Sequence changes in a minibinder against endoribonuclease YoeB

The target was endoribonuclease YoeB from Mobiluncus.

Target sequence: MRACDVGEIIFEYSPEALKDLNTWKKQHAAKQLETIKIIQEEIVATWPETKGNYSSEDLKYELSGCVSRKIDTKNRFVYRINIEASSVYVLQCKGHYTER

Starting binder sequence: QEDALYQIVFIKTVNGKPVTLELDISEEDGKLIFRLRENGEENRRALDALEKLYDVVLNAFDKVKDKPASEENKKEFKKEFKKAFKKLKKEAQ

All structures were computed, and the effect of each change was inferred from the modelled interface rather than measured.

1. The binder changes D3->E + K12->I + P18->S gave a large predicted loss of binding against the starting design, the first reference. Binder D3 had packed against target N22 and formed a salt bridge with target K26. Binder K12 had rested on target G7 and E8, and binder P18 on target E41. The candidate could not be placed reliably on the target, so there were no new contacts to explain the loss.

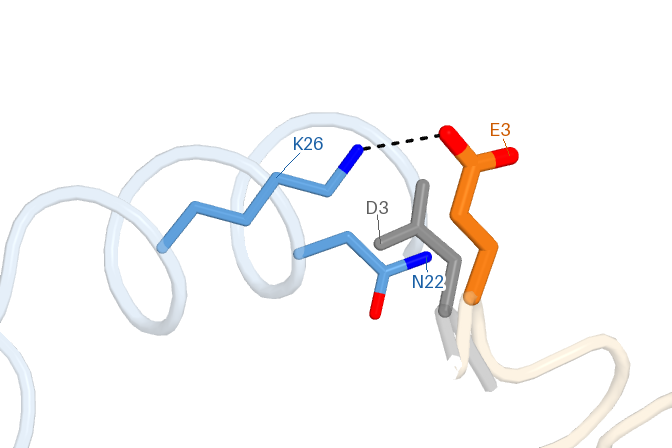
Binder D3->E beside target N22 and K26, with the old side chain gray, the new one orange and target residues blue. Only one of the repeated predictions is pictured each time, with dashes for its possible hydrogen bonds; the text follows the consensus of the predictions, so the two can differ.

2. Q7->Y + V19->I + K74->L was predicted to improve binding. On the binder's first strand, Q7 had packed only against target Y13, whereas the tyrosine also reached target L18 and L21. Binder Y6 gained a hydrogen bond to target E12, and binder V9 lost its packing with target Y13. Positions 19 and 74 made no lasting target contact, so covering the hydrophobic patch was a plausible, though not isolated, cause. All three changes were carried forward as the new reference.

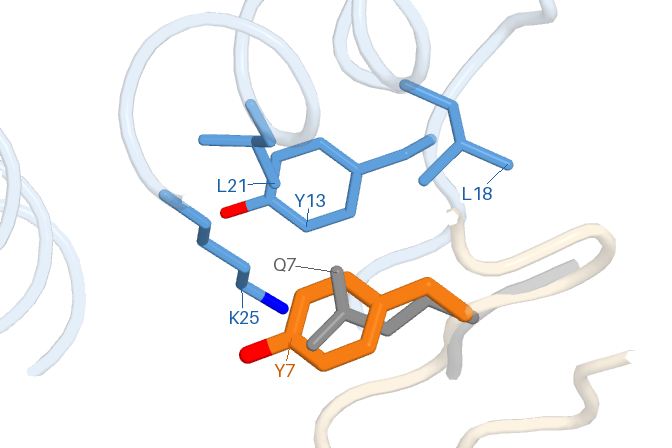
Binder Q7->Y with target Y13, L18, L21 and K25.

3. L5->F + K12->I was expected to reduce affinity sharply. Binder position 5 only grazed target L18 with either side chain. Isoleucine at 12 still met target E8 but left G7, and the binder lost hydrogen bonds from T13 to target D5 and V6 and from N15 to target D5. Removing a positive charge near this acidic target loop may have unsettled the end of the strand.

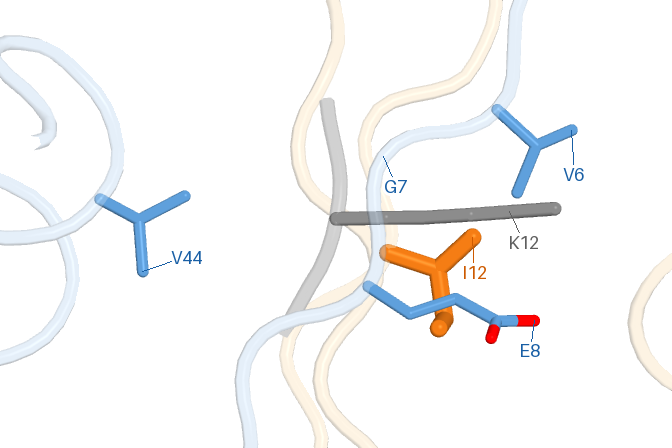
Binder K12->I with target V6, G7, E8 and V44.

4. V9->I + K82->E left predicted binding about the same, and the reference stayed. The isoleucine kept the backbone hydrogen bond to target F11 and added packing against it. On the binder's second helix, glutamate turned a salt bridge with target E12 into a meeting of like charges, while binder Y6 and T13 lost hydrogen bonds. Either the effects offset each other or none mattered much.

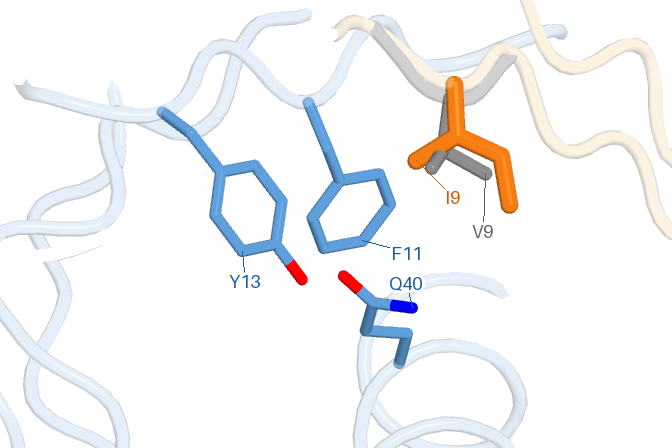
Binder V9->I near target F11, Y13 and Q40.

5. A predicted loss followed D3->E + I11->R + K86->E. Binder I11, on the first strand, had paired its backbone with target I9 and packed against target F11, Q40, E41 and V44. Arginine kept most of this and hydrogen-bonded to target Q40, but binder T13 lost bonds to target D5 and V6. Binder E3 retained the salt bridge to target K26 and position 86 stayed out of contact, so a charge in the partly hydrophobic site at 11 was the likeliest cause.

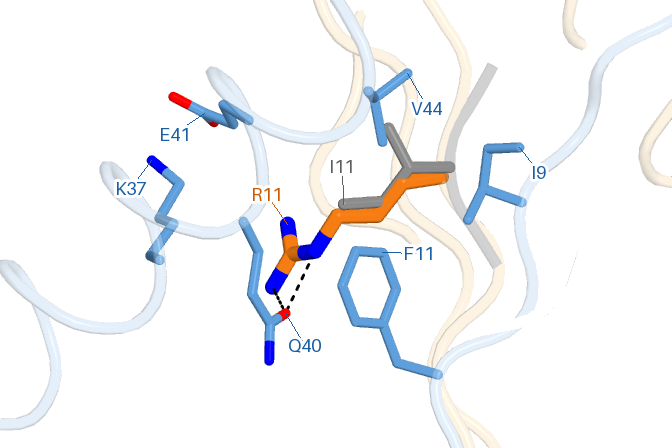
Binder I11->R among target I9, F11, K37, Q40, E41 and V44.

6. Y6->A + F85->L was predicted to be neutral and was not kept. Alanine gave up the hydrogen bond to target E12, while leucine, on the second helix, covered target I10 as phenylalanine had. A salt bridge appeared between binder D24 and target K25. A smaller hydrophobic side chain seemed sufficient at 85.

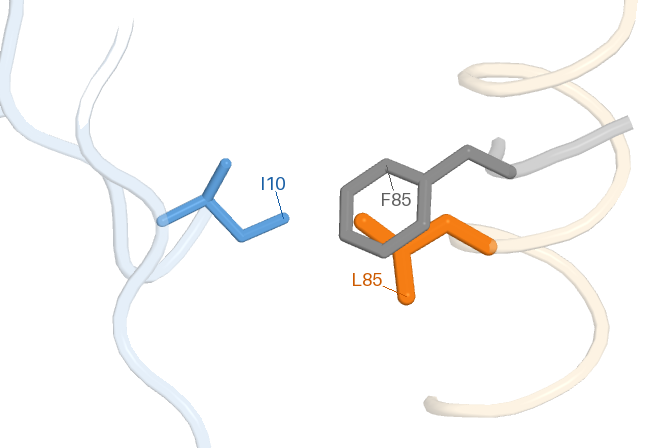
Binder F85->L beside target I10.

7. I11->Y + V14->H was predicted to impair binding. Tyrosine held the backbone bond to target I9 and the packing with target E41 and V44, but no longer lay against target F11 or Q40. Histidine lost valine's faint contact with target D5, and binder T13 lost its bonds to target D5 and V6. The large ring at 11 may have fitted poorly and displaced the strand beyond it.

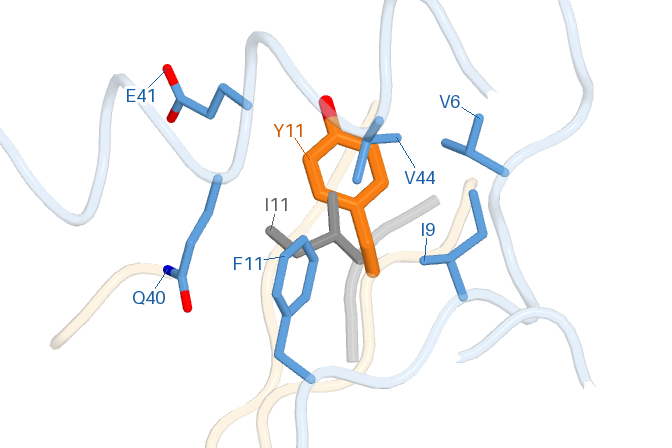
Binder I11->Y with target V6, I9, F11, Q40, E41 and V44.

8. Affinity was expected to fall with I11->H + F85->K. Histidine stayed against target F11 and V44 and hydrogen-bonded to target Q40, yet binder T13 again lost bonds to the target loop. Lysine exchanged packing against target I10 for a salt bridge with target E12. The new polar contacts apparently did not make up for the hydrophobic side chains they replaced.

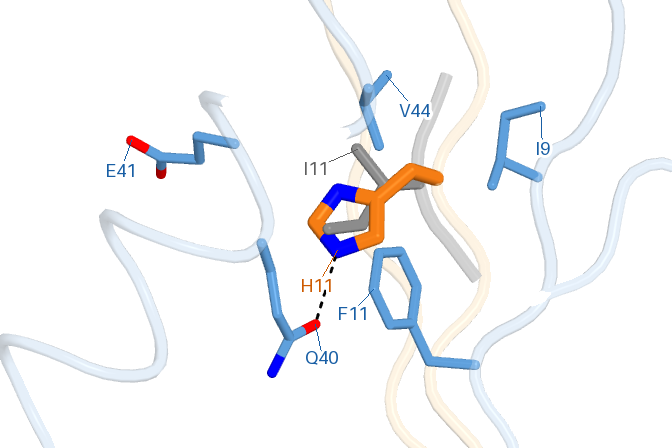
Binder I11->H among target I9, F11, Q40, E41 and V44.

9. D3->H + F10->M + K82->L produced a predicted loss. Histidine let go of target N22 and K26, and leucine removed the salt bridge to target E12. Binder F10 had lain against target I10, but methionine instead paired with target I9 and packed against target F11, Q40, E41 and V44. Those contacts had belonged to binder I11, which suggested that the strand had slipped by one residue.

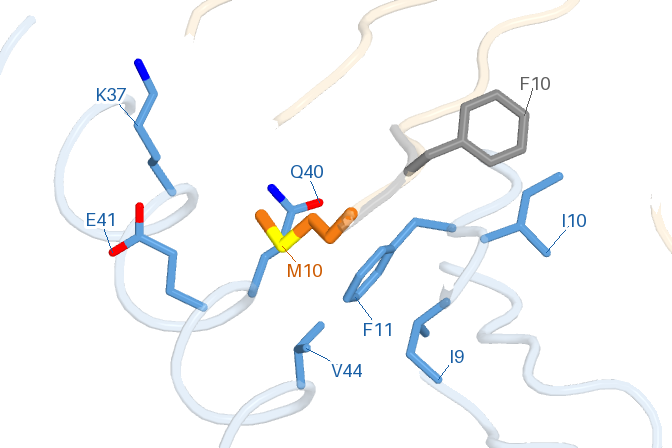
Binder F10->M with target I9, I10, F11, K37, Q40, E41 and V44.

10. I11->F + T13->H + K89->G was predicted to impair binding severely. Phenylalanine kept all of isoleucine's partners. Histidine, however, only brushed target C4 and V6 where threonine had made hydrogen bonds, and binder N15 and G16 released target D5. Glycine removed a bond to the backbone of target A85. Detachment from the target loop could have contributed, but the changes were not separable.

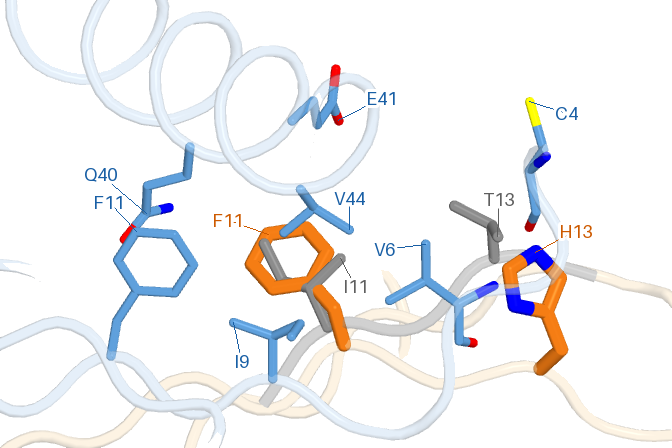
Binder I11->F + T13->H with target C4, V6, I9, F11, Q40, E41 and V44.

11. F10->M + K12->N was expected to reduce affinity. This time methionine remained on target I10, and asparagine lay against target G7 and E8 as lysine had. Binder T13 nevertheless lost its hydrogen bonds to target D5 and V6. The direct contacts explained little, although the missing positive charge near the acidic loop was again a possible cause.

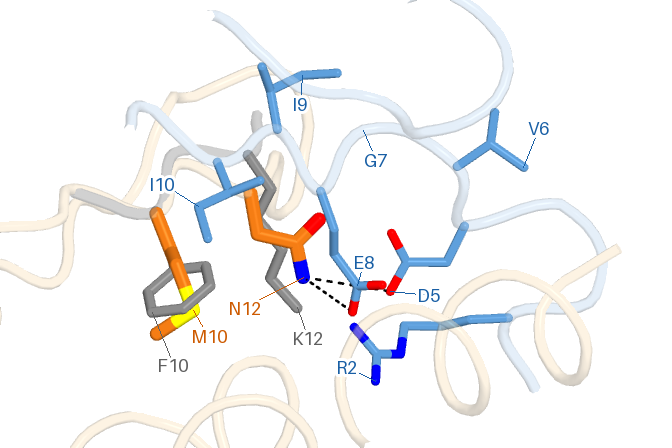
Binder F10->M + K12->N with target R2 and D5 through I10.

12. Predicted binding held steady with T13->Y + N15->Y, which was not adopted. Tyrosine at 13 left target D5 and V6 to pack against target V44 and A45 and hydrogen-bond to the backbone of target E41. Binder positions 15 and 16 lost their bonds to target D5. New contacts on the target helix may have compensated for those given up on the loop.

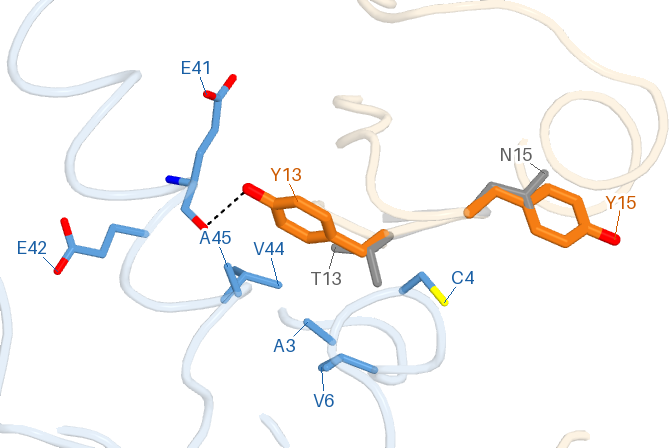
Binder T13->Y + N15->Y with target A3, C4, V6, E41, E42, V44 and A45.

13. A4->L + Y7->R + F85->K made no clear difference to predicted affinity, so the reference stood. Leucine kept the backbone bond to target N22 and added packing with target L18 and L21, while arginine retained target Y13 and L21 but lost L18. Lysine at 85 found no stable partner, and binder K82 lost its salt bridge. The added hydrophobic contact perhaps balanced these losses.

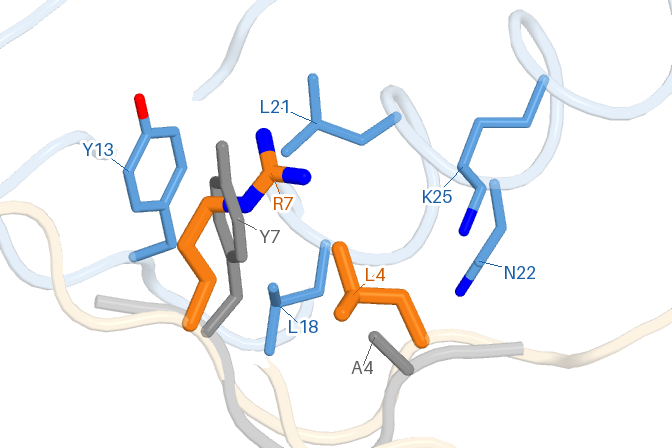
Binder A4->L + Y7->R near target Y13, L18, L21, N22 and K25.

14. T20->R + F85->W brought neither a predicted gain nor a loss and was set aside. Arginine, on the second strand, hydrogen-bonded to target Q40 but sat against the like charge of target K37. Tryptophan extended the packing from target I10 to E8 and bonded to the backbone of target A85. Binder T13 lost its loop bonds, so contacts were exchanged rather than simply added.

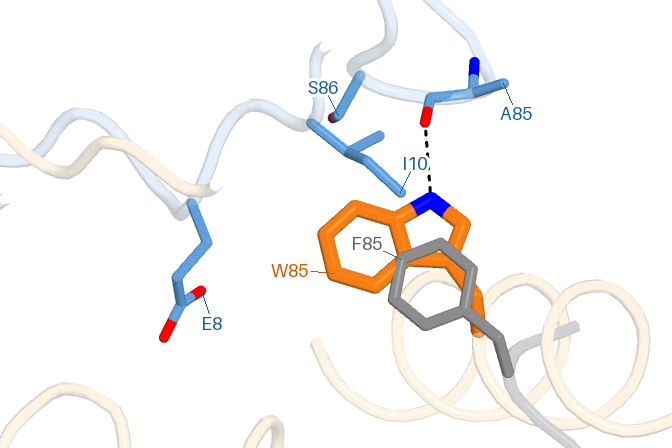
Binder F85->W with target E8, I10, A85 and S86.

15. Y7->T + F85->L gave a large predicted gain, and both changes entered the new reference. Threonine only skimmed target F11, E12, Y13 and L18, giving up tyrosine's packing, while leucine stayed on target I10. Binder D24 gained a salt bridge to target K25, and binder L53 reached target E8. Threonine's preference for strands and its small size may have let the chains settle together. F85->L had been neutral alongside Y6->A, which hinted at position 7 without isolating it.

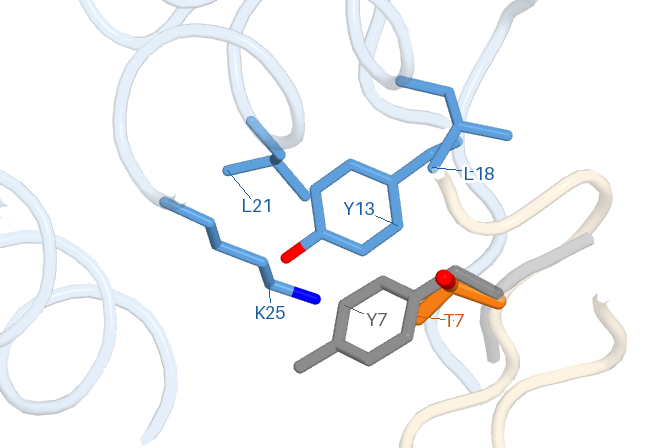
Binder Y7->T with target Y13, L18, L21 and K25.

16. K12->Q + R37->Q was expected to reduce affinity greatly. In the new reference, binder K12 both packed against target E8 and formed a salt bridge with it. Glutamine made only glancing contacts, and binder T13 lost its bond to target D5. Binder loop position 37 had no lasting target contact in either form, so loss of the lysine was the more likely cause.

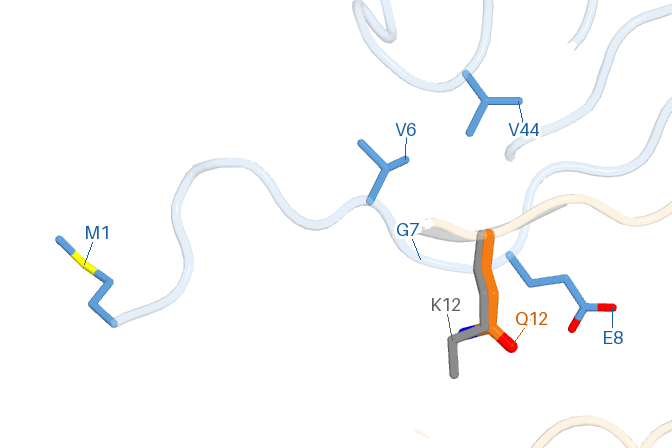
Binder K12->Q with target M1, V6, G7, E8 and V44.

17. With L50->F + K89->S, predicted binding was essentially unchanged and the reference was retained. Phenylalanine, on the first helix, lay against target E8 just as leucine had. Serine dropped lysine's hydrogen bond to the backbone of that residue, a bond that appeared dispensable here.

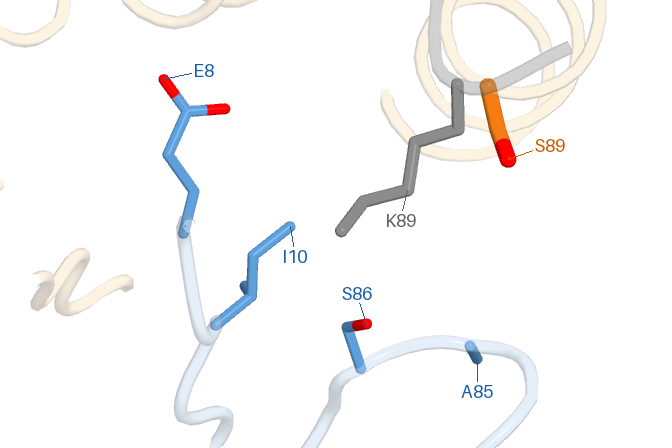
Binder K89->S near target E8, I10, A85 and S86.

18. A large predicted loss came with T7->Y + I11->R + P18->D. Tyrosine regained packing with target Y13 and L21 but undid part of candidate 15. Arginine again bonded to target Q40 while binder T13 lost its hold on target D5 and V6. Aspartate placed a negative charge beside target E41, where proline had packed without repulsion. Any of the three could have contributed.

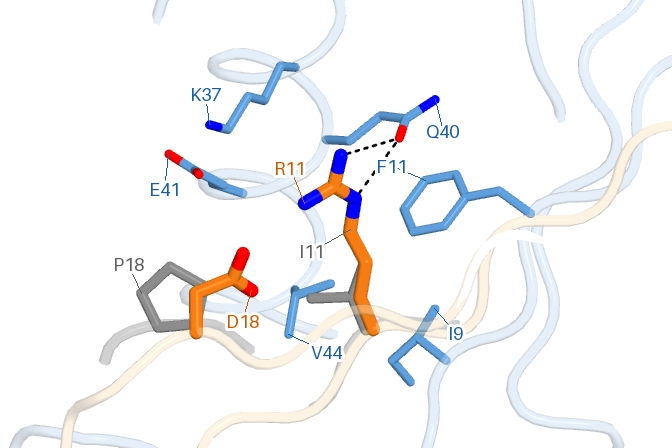
Binder I11->R + P18->D with target I9, F11, K37, Q40, E41 and V44.

19. D3->E + A4->G was predicted to impair binding strongly. Glutamate lost aspartate's packing with target N22 and salt bridge to target K26, although glycine kept the backbone bond to target N22. Glutamate had preserved that bridge in candidate 5, so its length alone was an incomplete explanation. Glycine's flexibility may also have loosened the binder's N-terminal loop.

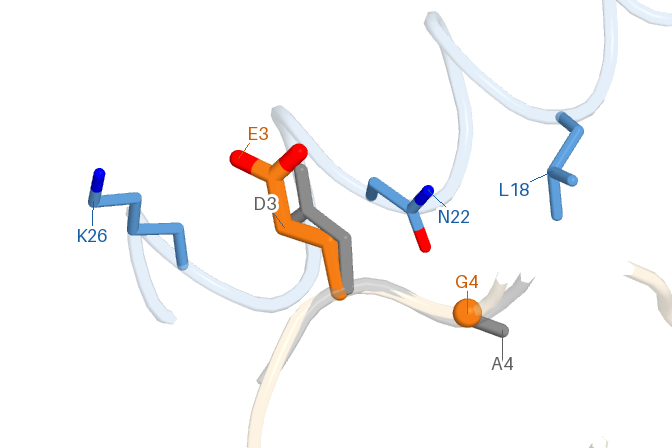
Binder D3->E + A4->G beside target L18, N22 and K26.

The best design was candidate 15, which differed from the start by Q7->T + V19->I + K74->L + F85->L. Its interface was modelled with confidence, and its predicted binding was far better than the starting design's.

Final binder sequence: QEDALYTIVFIKTVNGKPITLELDISEEDGKLIFRLRENGEENRRALDALEKLYDVVLNAFDKVKDKPASEENLKEFKKEFKKALKKLKKEAQ

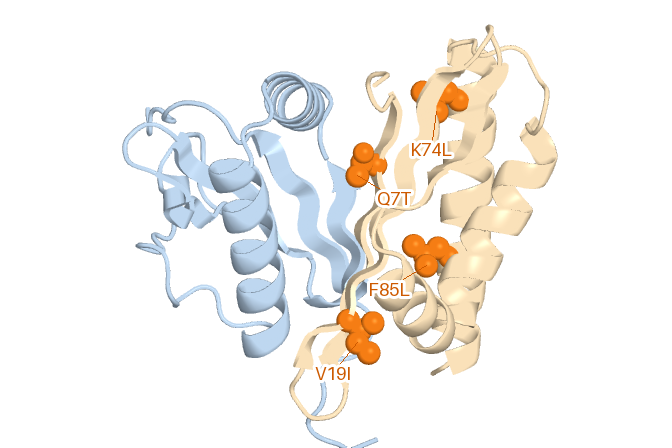
The whole final complex, with the target pale blue, the binder pale orange and side chains that differ from the start as orange spheres.

The predictions favored a binder whose first strand paired with the target's backbone, joining binder V9, I11 and T13 to target F11, I9 and V6, respectively. Along that strand they preferred isoleucine at 11, against target F11, Q40 and V44, and lysine at 12, beside target E8. Every candidate that replaced either was a predicted loss, although each also carried other changes. Hydrogen bonds from binder T13, N15 and G16 held the target loop around D5. These often broke in predicted losses, but also in some neutral candidates.

Elsewhere, the favored binder had aspartate and alanine at 3 and 4, near target N22 and K26, a small threonine at 7, and hydrophobic side chains at 10 and 85 over target I10. Binder positions 6, 82, 85 and 89 tolerated substitution in at least some combinations. The predictions argued against charged or aromatic residues at 11, uncharged residues at 12 and, less certainly, glutamate at 3, glycine at 4 or an acid at 18 facing target E41. Additional side-chain contacts alone were a poor guide to predicted affinity.